How can a small helical protein grip a surface that mixes greasy side chains, charges and exposed backbone? Covering hydrocarbon releases ordered water, but every polar group buried along the way gives up its own water and needs a new partner. That is the problem posed by this site on a DUF3889 domain-containing protein from Bacillaceae.

Target sequence: MNKLSKILSLSLLLCLMIMTMNFQNVKAQQPDYAKWGQMAIGEIKKKYADSEVTEYEYLGRTTVSNSKSRDTFDFVVKKNTEKNIVRVYVFFNPQTNQLINIQTKLIQQ

Starting binder, 71 residues: MRLTREHFERIYEILESKPLDYDSPELQAYYAFLRENAPFFSDDEIMNFLFLGDRKAFERFYERYEERAAQ

Structure prediction before any mutation:
């Protein structure tokens, strides 16, 4: 097995990844909820800083009005041996793409 | 192309050392790479890997990749 050949192959792969950054492929666009998902992750990590956030799931988008929509996420939060689900609601204006607020709810399992 | 553990570990280490915004060109390129080379993953699974920055989340992501790539 040639370690130098493997290292060069991995390096070439990373170079190809960097080059694709300049071309923006439509097939490879992030999901519409990516902005709100990252905000939800930030909110959970801040609120549960003494815990381990190990997993999340996007539950969908609900239209509240023409100027208000809601994205819903569930996060797995672990502290010691206890595992909890925290639901995060991200409200935003879909016309302006601006955040309205974020709400959280502890879901008992 | 079959991805190796080293491919995922390299990406994880970069993201762990330099958390990226969802709209950064670098993160969008990582997303595009994973979408193309691991099409059996959902958006949630890719975002779990790219955004959580947790070692256990990375290990779970790689285990799922190996299971599905072997099928």
């Amino acid at each position: 097995m040639n370690k130098l050949s493997k290292i060069l192959s991995l390096s070439l792969l990373l170079c190809l990844m960097i080059m694709t950054m300049n071309f923006q492929n439509v097939k490879a666009q992030q999901p519409d909820y990516a902005k709100w998902g990252q905000m939800a992750i930030g909110e959970i990590k801040k609120k549960y800083a003494d815990s381990e956030v190990t997993e999340y799931e996007y539950l969908g988008r609900t239209t509240v009005s023409n100027s208000k929509s809601r994205d819903t996420f569930d996060f797995v939060v672990k502290k010691n041996t206890e595992k909890n689900i925290v639901r995060v609601y991200v409200f935003f204006n879909p016309q302006t793409n601006q955040l309205i607020n974020i709400q959280t709810k502890l879901i008992q399992q | 192309m079959r991805l190796t553990r080293e491919h995922f570990e390299r990406i994880y280490e970069i993201l762990e050392s330099k958390p990226l915004d969802y709209d950064s060109p670098e993160l969008q390129a990582y997303y595009a790479f994973l979408r193309e080379n691991a099409p059996f993953f959902s958006d949630d699974e890719i975002m779990n890997f790219l955004f959580l920055g947790d070692r256990k989340a990375f290990e779970r992501f790689y285990e799922r990749y190996e299971e599905r790539a072997a099928q």

The binder's first two helices lie against helical target residues such as Leu10 and Met17, while its third and fourth meet the strand from Glu52 to Tyr58. Each variant is built on the best design so far and compared with it. Nothing here is measured: all structures and outcomes come from a prediction model.

## Variant 1: a loop glycine

Would Gly53Asn likely compromise the binder's hold on the target?

Prediction: Unlikely; the hold probably tightens. Either loop residue only grazes target Lys45, so the explanation may lie with its neighbours. Binder Leu52, Asp54 and Lys56 gain packing against target Tyr56, Glu52 and Thr54 respectively, although binder Phe51 leaves target Gln38. Asparagine is less flexible than glycine and may steady the loop. Gly53Asn is carried forward.

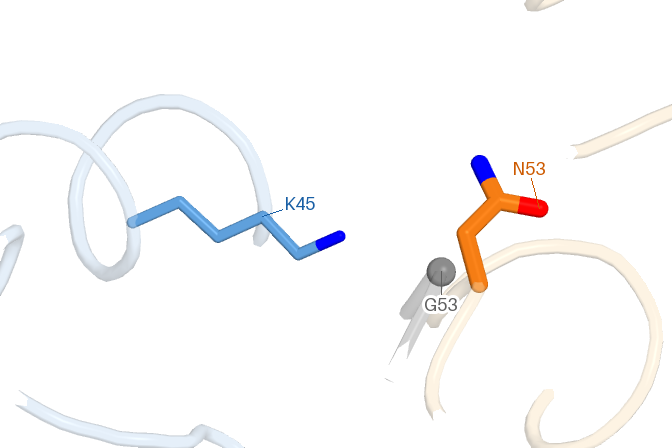
Gly53Asn beside target Lys45, with the old side chain in gray, the new in orange and target residues in blue. Dashes in these pictures mark polar contacts in a single prediction; the text counts only contacts that most of the models share.

## Variant 2: helix 3 and the loop

Does Glu45Arg+Asn53Gly improve complementarity with the target?

Prediction: No, binding worsens sharply. Binder position 45 has no steady target contact with either charge. With glycine restored, binder Asp54 and Lys56 lose packing on the target strand. That fits a steadying role for asparagine, but the charge reversal may contribute too.

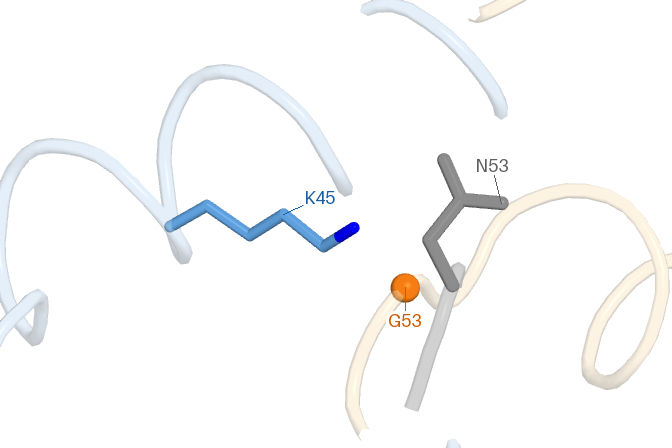
Asn53Gly beside target Lys45.

## Variant 3: helices 2 and 4

Would Phe33Tyr+Arg60His count as affinity-maturing?

Prediction: No, it erodes affinity severely. Both rings at binder position 33 rest on target Met17. Binder Arg60, however, hydrogen-bonds to the backbone of target Thr54 and packs against Glu55, whereas the shorter histidine only brushes Glu55. Lost reach is a plausible cause, though the added tyrosine hydroxyl cannot be excluded.

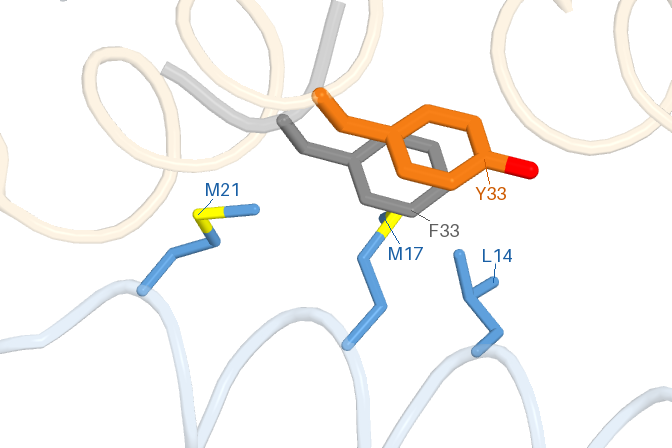
Phe33Tyr with target Leu14, Met17 and Met21.

## Variant 4: a loop aspartate

Briefly, what does Asp54Tyr do to binding?

Prediction: Essentially nothing. Binder Asp54 sits near the like charge of target Glu52. Tyrosine removes that repulsion and lies against target Lys45, Glu52 and Val53, but binder Arg60 loses its backbone hydrogen bond. Gains and losses may cancel, and aspartate stays.

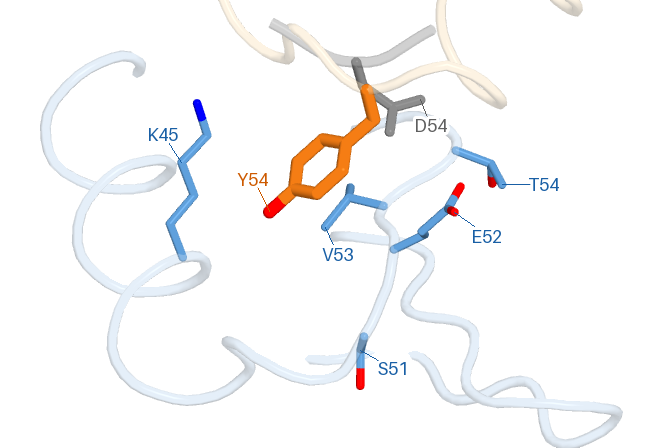
Asp54Tyr with target Lys45, Glu52, Val53 and Thr54.

## Variant 5: helices 2 and 3

What is the expected outcome of Tyr30Leu+Met47Asn?

Prediction: Probably improved binding. Binder position 30 has no steady contact before or after. Binder Met47 packs against target Pro31, Tyr33, Ala34 and Tyr56; asparagine keeps only Tyr56 but adds a hydrogen bond to Gln30. The pose shifts, bringing binder Phe51 onto target Gln30 and Ala34. A matched polar pair may repay the lost packing, though neither replacement is tested alone. Both are carried forward.

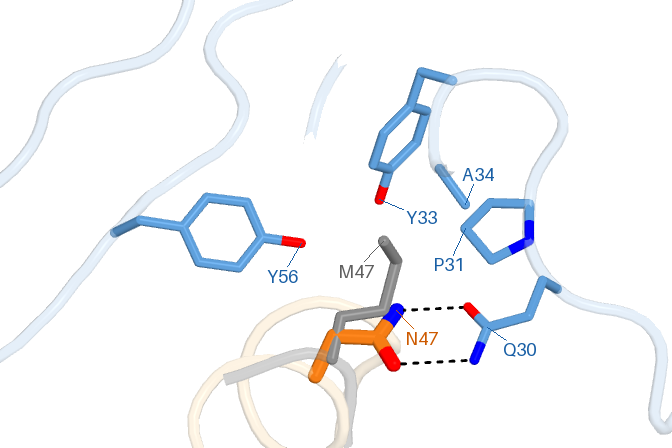
Met47Asn with target Gln30, Pro31, Tyr33, Ala34 and Tyr56.

## Variant 6: an aromatic loop residue

Is Tyr22Trp likely to compromise the hold?

Prediction: Yes, and badly. Both residues pack against target Ala34, Lys35 and Gln38 and hydrogen-bond to Gln38 through their backbone, so the local contacts offer no explanation. Farther off, binder Phe51 leaves target Gln30 and binder Leu52 leaves target Tyr56. Perhaps the larger ring disturbs how the binder sits.

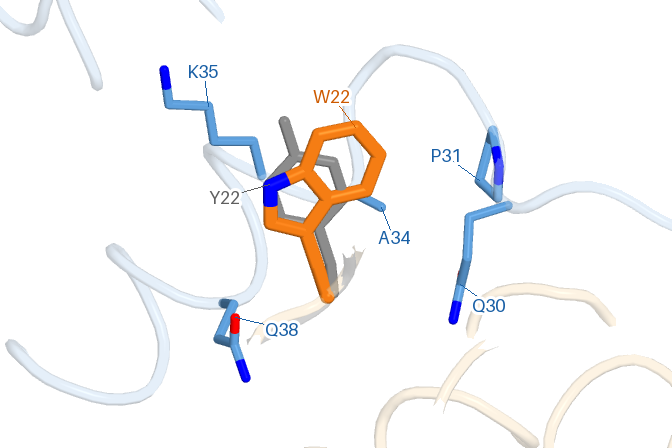
Tyr22Trp with target Ala34, Lys35 and Gln38.

## Variant 7: a proline and an arginine

Does Pro25Phe+Arg60Gln make a better fit to the target?

Prediction: No, binding becomes much worse. Binder position 25, in helix 2, makes no steady contact either way. Glutamine at 60 loses the hydrogen bond to target Thr54's backbone and only skims the acidic strand. As with histidine, this suggests a need for arginine's length and charge, but again a second replacement clouds the inference.

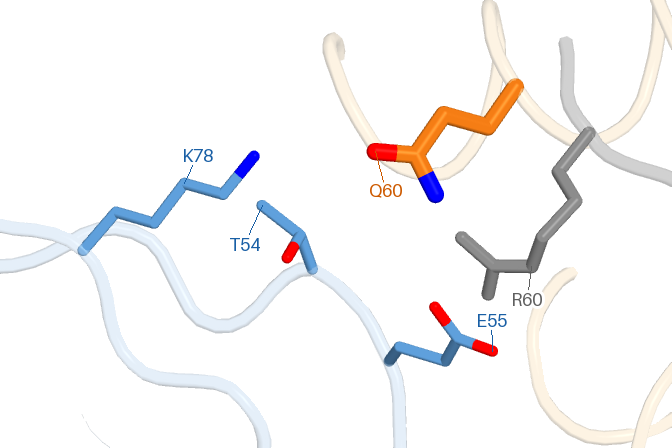
Arg60Gln with target Thr54, Glu55 and Lys78.

## Variant 8: the start of helix 2

Would Asp21Ser+Pro25Leu mature affinity?

Prediction: No, affinity erodes. Binder position 21 only grazes target Gln38 with either side chain, and position 25 stays out of steady contact. Yet nearby Tyr22 loses its packing on Gln38, as it does in the other variant lacking Pro25. Proline may help shape this end of the helix.

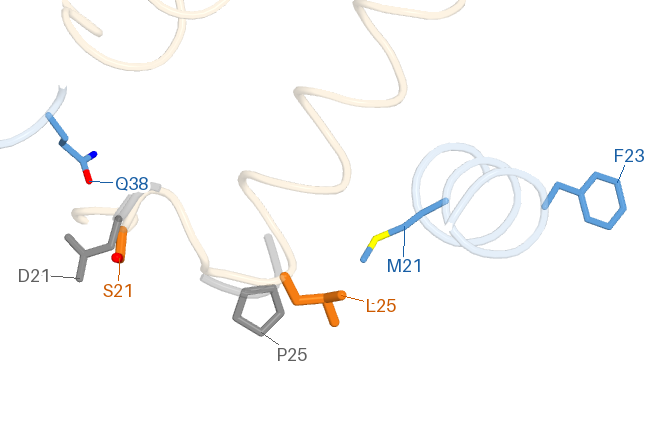
Asp21Ser+Pro25Leu with target Met21, Phe23 and Gln38.

## Variant 9: along helix 2

In brief, how does Gln28Tyr+Ala32Gln affect binding?

Prediction: It greatly impairs it. Binder Gln28 and Ala32 both lie lightly against target Ala28, with Gln28 also brushing Gln29. Larger side chains might crowd this stretch, but the model cannot place the variant reliably, so their contacts are unknown.

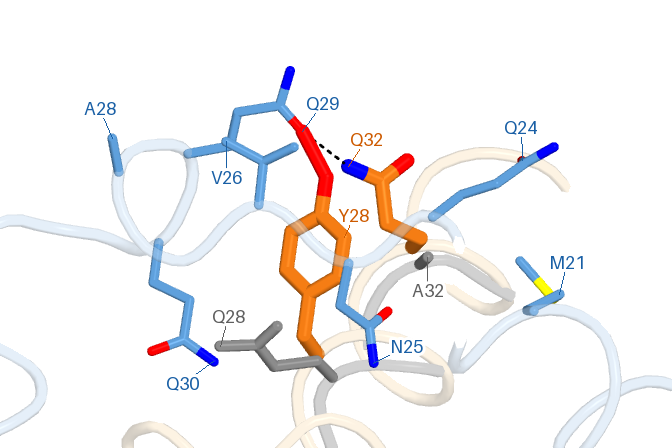
Gln28Tyr+Ala32Gln near target Gln24, Ala28 and Gln29.

## Variant 10: helices 1 and 2

What should we expect from Arg10Leu+Tyr31Asn?

Prediction: Probably much diminished binding. Binder Arg10 only grazes target Leu12, whereas binder Tyr31 spreads across target Ala28, Gln29 and Gln30. Losing that broad ring seems the likelier cost, but no dependable arrangement of the complex emerges to check this.

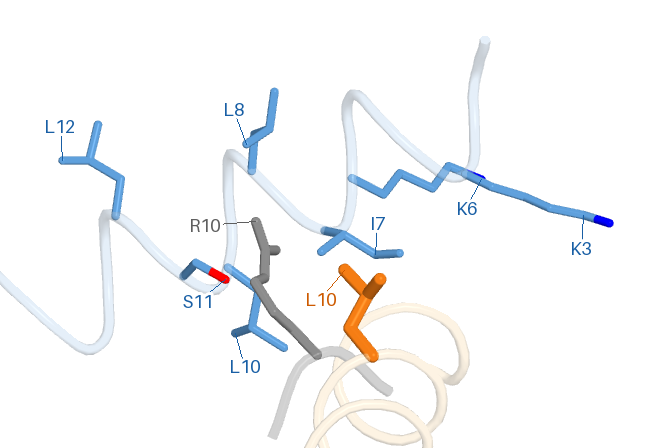
Arg10Leu near target Lys6, Leu10 and Leu12.

## Variant 11: a tyrosine and a leucine

Would Tyr31Phe+Leu52Ala likely loosen the binder's grip?

Prediction: Yes, considerably, and the binder's placement again becomes uncertain. Phenylalanine keeps the ring at 31 and drops only the hydroxyl. Alanine removes most of binder Leu52, which packs against target Ile41, Thr54, Glu55 and Tyr56. That hydrophobic loss is a natural suspect, although both variants that alter Tyr31 fare poorly.

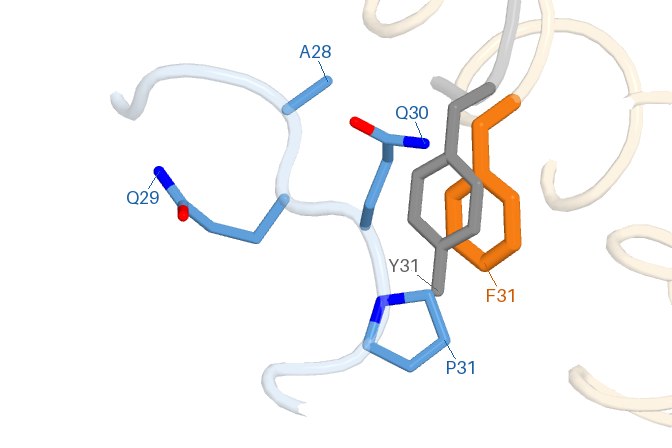
Tyr31Phe with target Ala28, Gln29, Gln30 and Pro31.

## Variant 12: two threonines

Does Ile14Thr+Asn48Thr improve complementarity?

Prediction: No, binding falls steeply. Binder position 14, in helix 1, makes only glancing contact either way. Binder Asn48, in helix 3, packs against target Glu55 and hydrogen-bonds to the backbone of Tyr56; threonine keeps only the packing. The pose shifts, and binder Phe51 leaves target Gln30 and Tyr56. Threonine's branch near the backbone also suits helices poorly, which may matter.

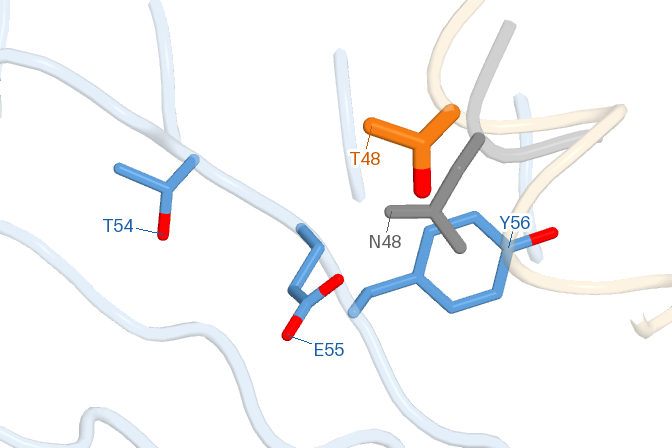
Asn48Thr with target Thr54, Glu55 and Tyr56.

## Variant 13: position 48

Is Asn48Leu an affinity-maturing change?

Prediction: Yes, it matures affinity markedly. Leucine also gives up the backbone hydrogen bond, so that bond is evidently dispensable. Unlike threonine, it packs against target Tyr56 as well as Glu55. The pose shifts, and binder Asp44 gains packing on target Tyr33 and Tyr56. A helix-friendly hydrocarbon against an aromatic ring probably suits this spot better than an amide. Asn48Leu is carried forward.

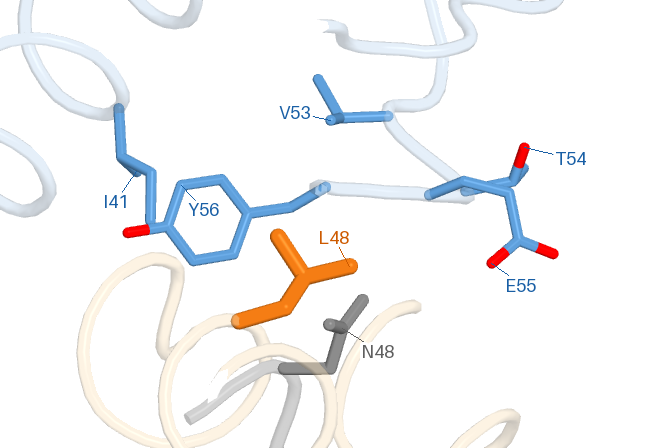
Asn48Leu with target Ile41, Glu55 and Tyr56.

## Variant 14: an isoleucine and an alanine

Briefly, what of Ile14Ser+Ala29Phe?

Prediction: It strongly impairs binding. Binder Ile14 now rests on target Leu10, and binder Ala29 brushes target Met21; neither new residue makes steady contact. The pose shifts, parting binder Tyr31 from target Ala28 and breaking the hydrogen bond from binder Glu36 to target Gln24. Lost hydrocarbon at 14 or added bulk at 29 could be responsible.

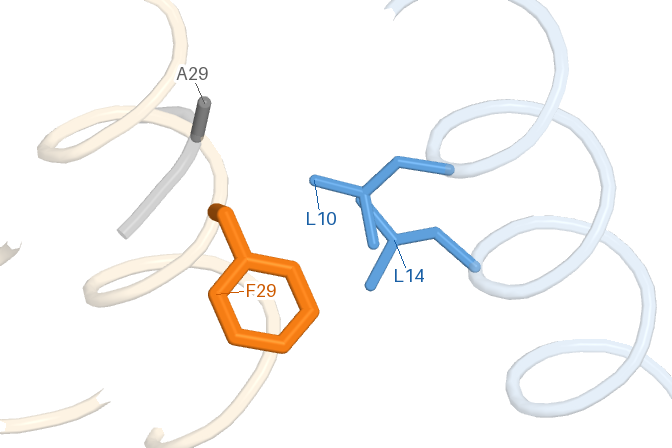
Ala29Phe with target Leu10 and Leu14, the old binder laid onto the new pose.

## Variant 15: position 14

What is the expected outcome of Ile14Phe?

Prediction: Probably unchanged binding. Phenylalanine also loses target Leu10, and binder Glu36 again loses its bond to target Gln24, so neither contact appears essential. Position 14 may simply need to be hydrophobic, perhaps for the binder's own fold, though threonine and serine are never tried alone. Isoleucine stays.

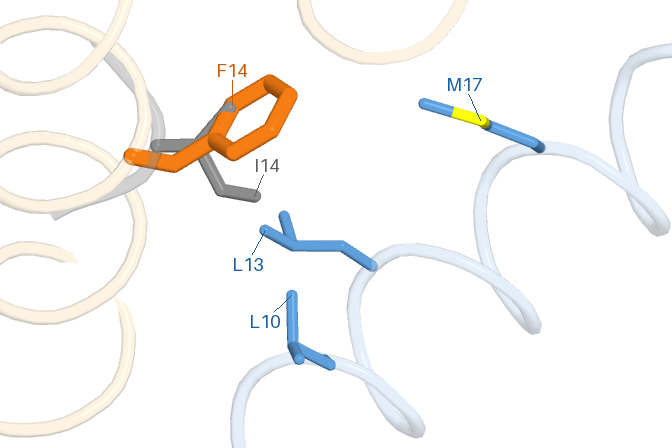
Ile14Phe with target Leu10, Leu13 and Met17.

## Variant 16: an acid in helix 3

Would Asp43Glu likely compromise the hold?

Prediction: Unlikely; the hold probably stays the same. Both acids lie against target Pro31, and no other contact changes. The extra methylene apparently adds nothing useful, and aspartate stays.

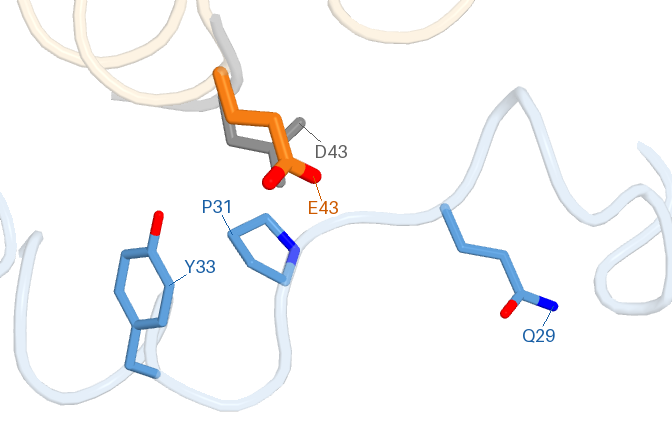
Asp43Glu with target Gln29, Pro31 and Tyr33.

## What the target wants

The best design is variant 13, carrying Tyr30Leu+Met47Asn+Asn48Leu+Gly53Asn. Its interface is confidently modelled, and it is predicted to bind far better than the start.

Final sequence: MRLTREHFERIYEILESKPLDYDSPELQALYAFLRENAPFFSDDEINLFLFLNDRKAFERFYERYEERAAQ

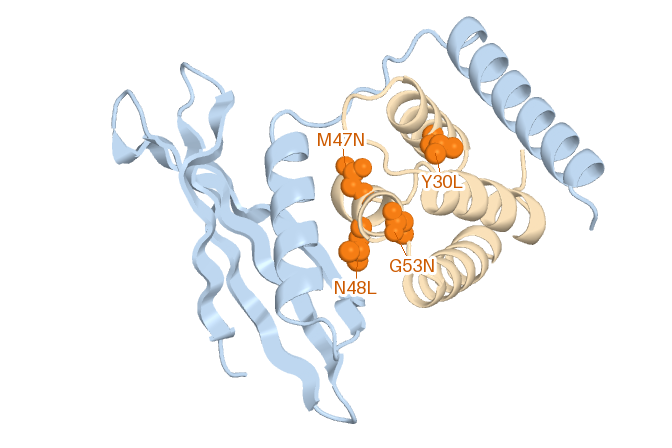
The final complex, with the target pale blue, the binder pale orange and side chains that differ from the start as orange spheres.

The predictions favor a hydrophobic face on binder helix 3: Leu48 against target Glu55 and Tyr56, with Phe51 and Leu52 against target Ile41. Polar partners flank it, binder Asp44 bonding to target Tyr33 and the Tyr58 backbone, and binder Asn47 to target Gln30. Asparagine is preferred to glycine in the loop at 53.

Along the acidic strand, the models favor long, positive side chains. Binder Arg60 and Arg64 form salt bridges with target Glu52 and Glu55 and hydrogen-bond to the backbone. Elsewhere, binder Tyr22 covers target Ala34 and Lys35, binder Tyr31 spans target Ala28 to Gln30, and binder Leu30 and Phe33 meet target Met17.

The predictions disfavor tryptophan at binder position 22. Less certainly, since the evidence comes from paired replacements, they argue against shortening Leu52 or Arg60, replacing Pro25 or Tyr31, enlarging residues 28, 29 and 32, and placing threonine at 48 or small polar residues at 14.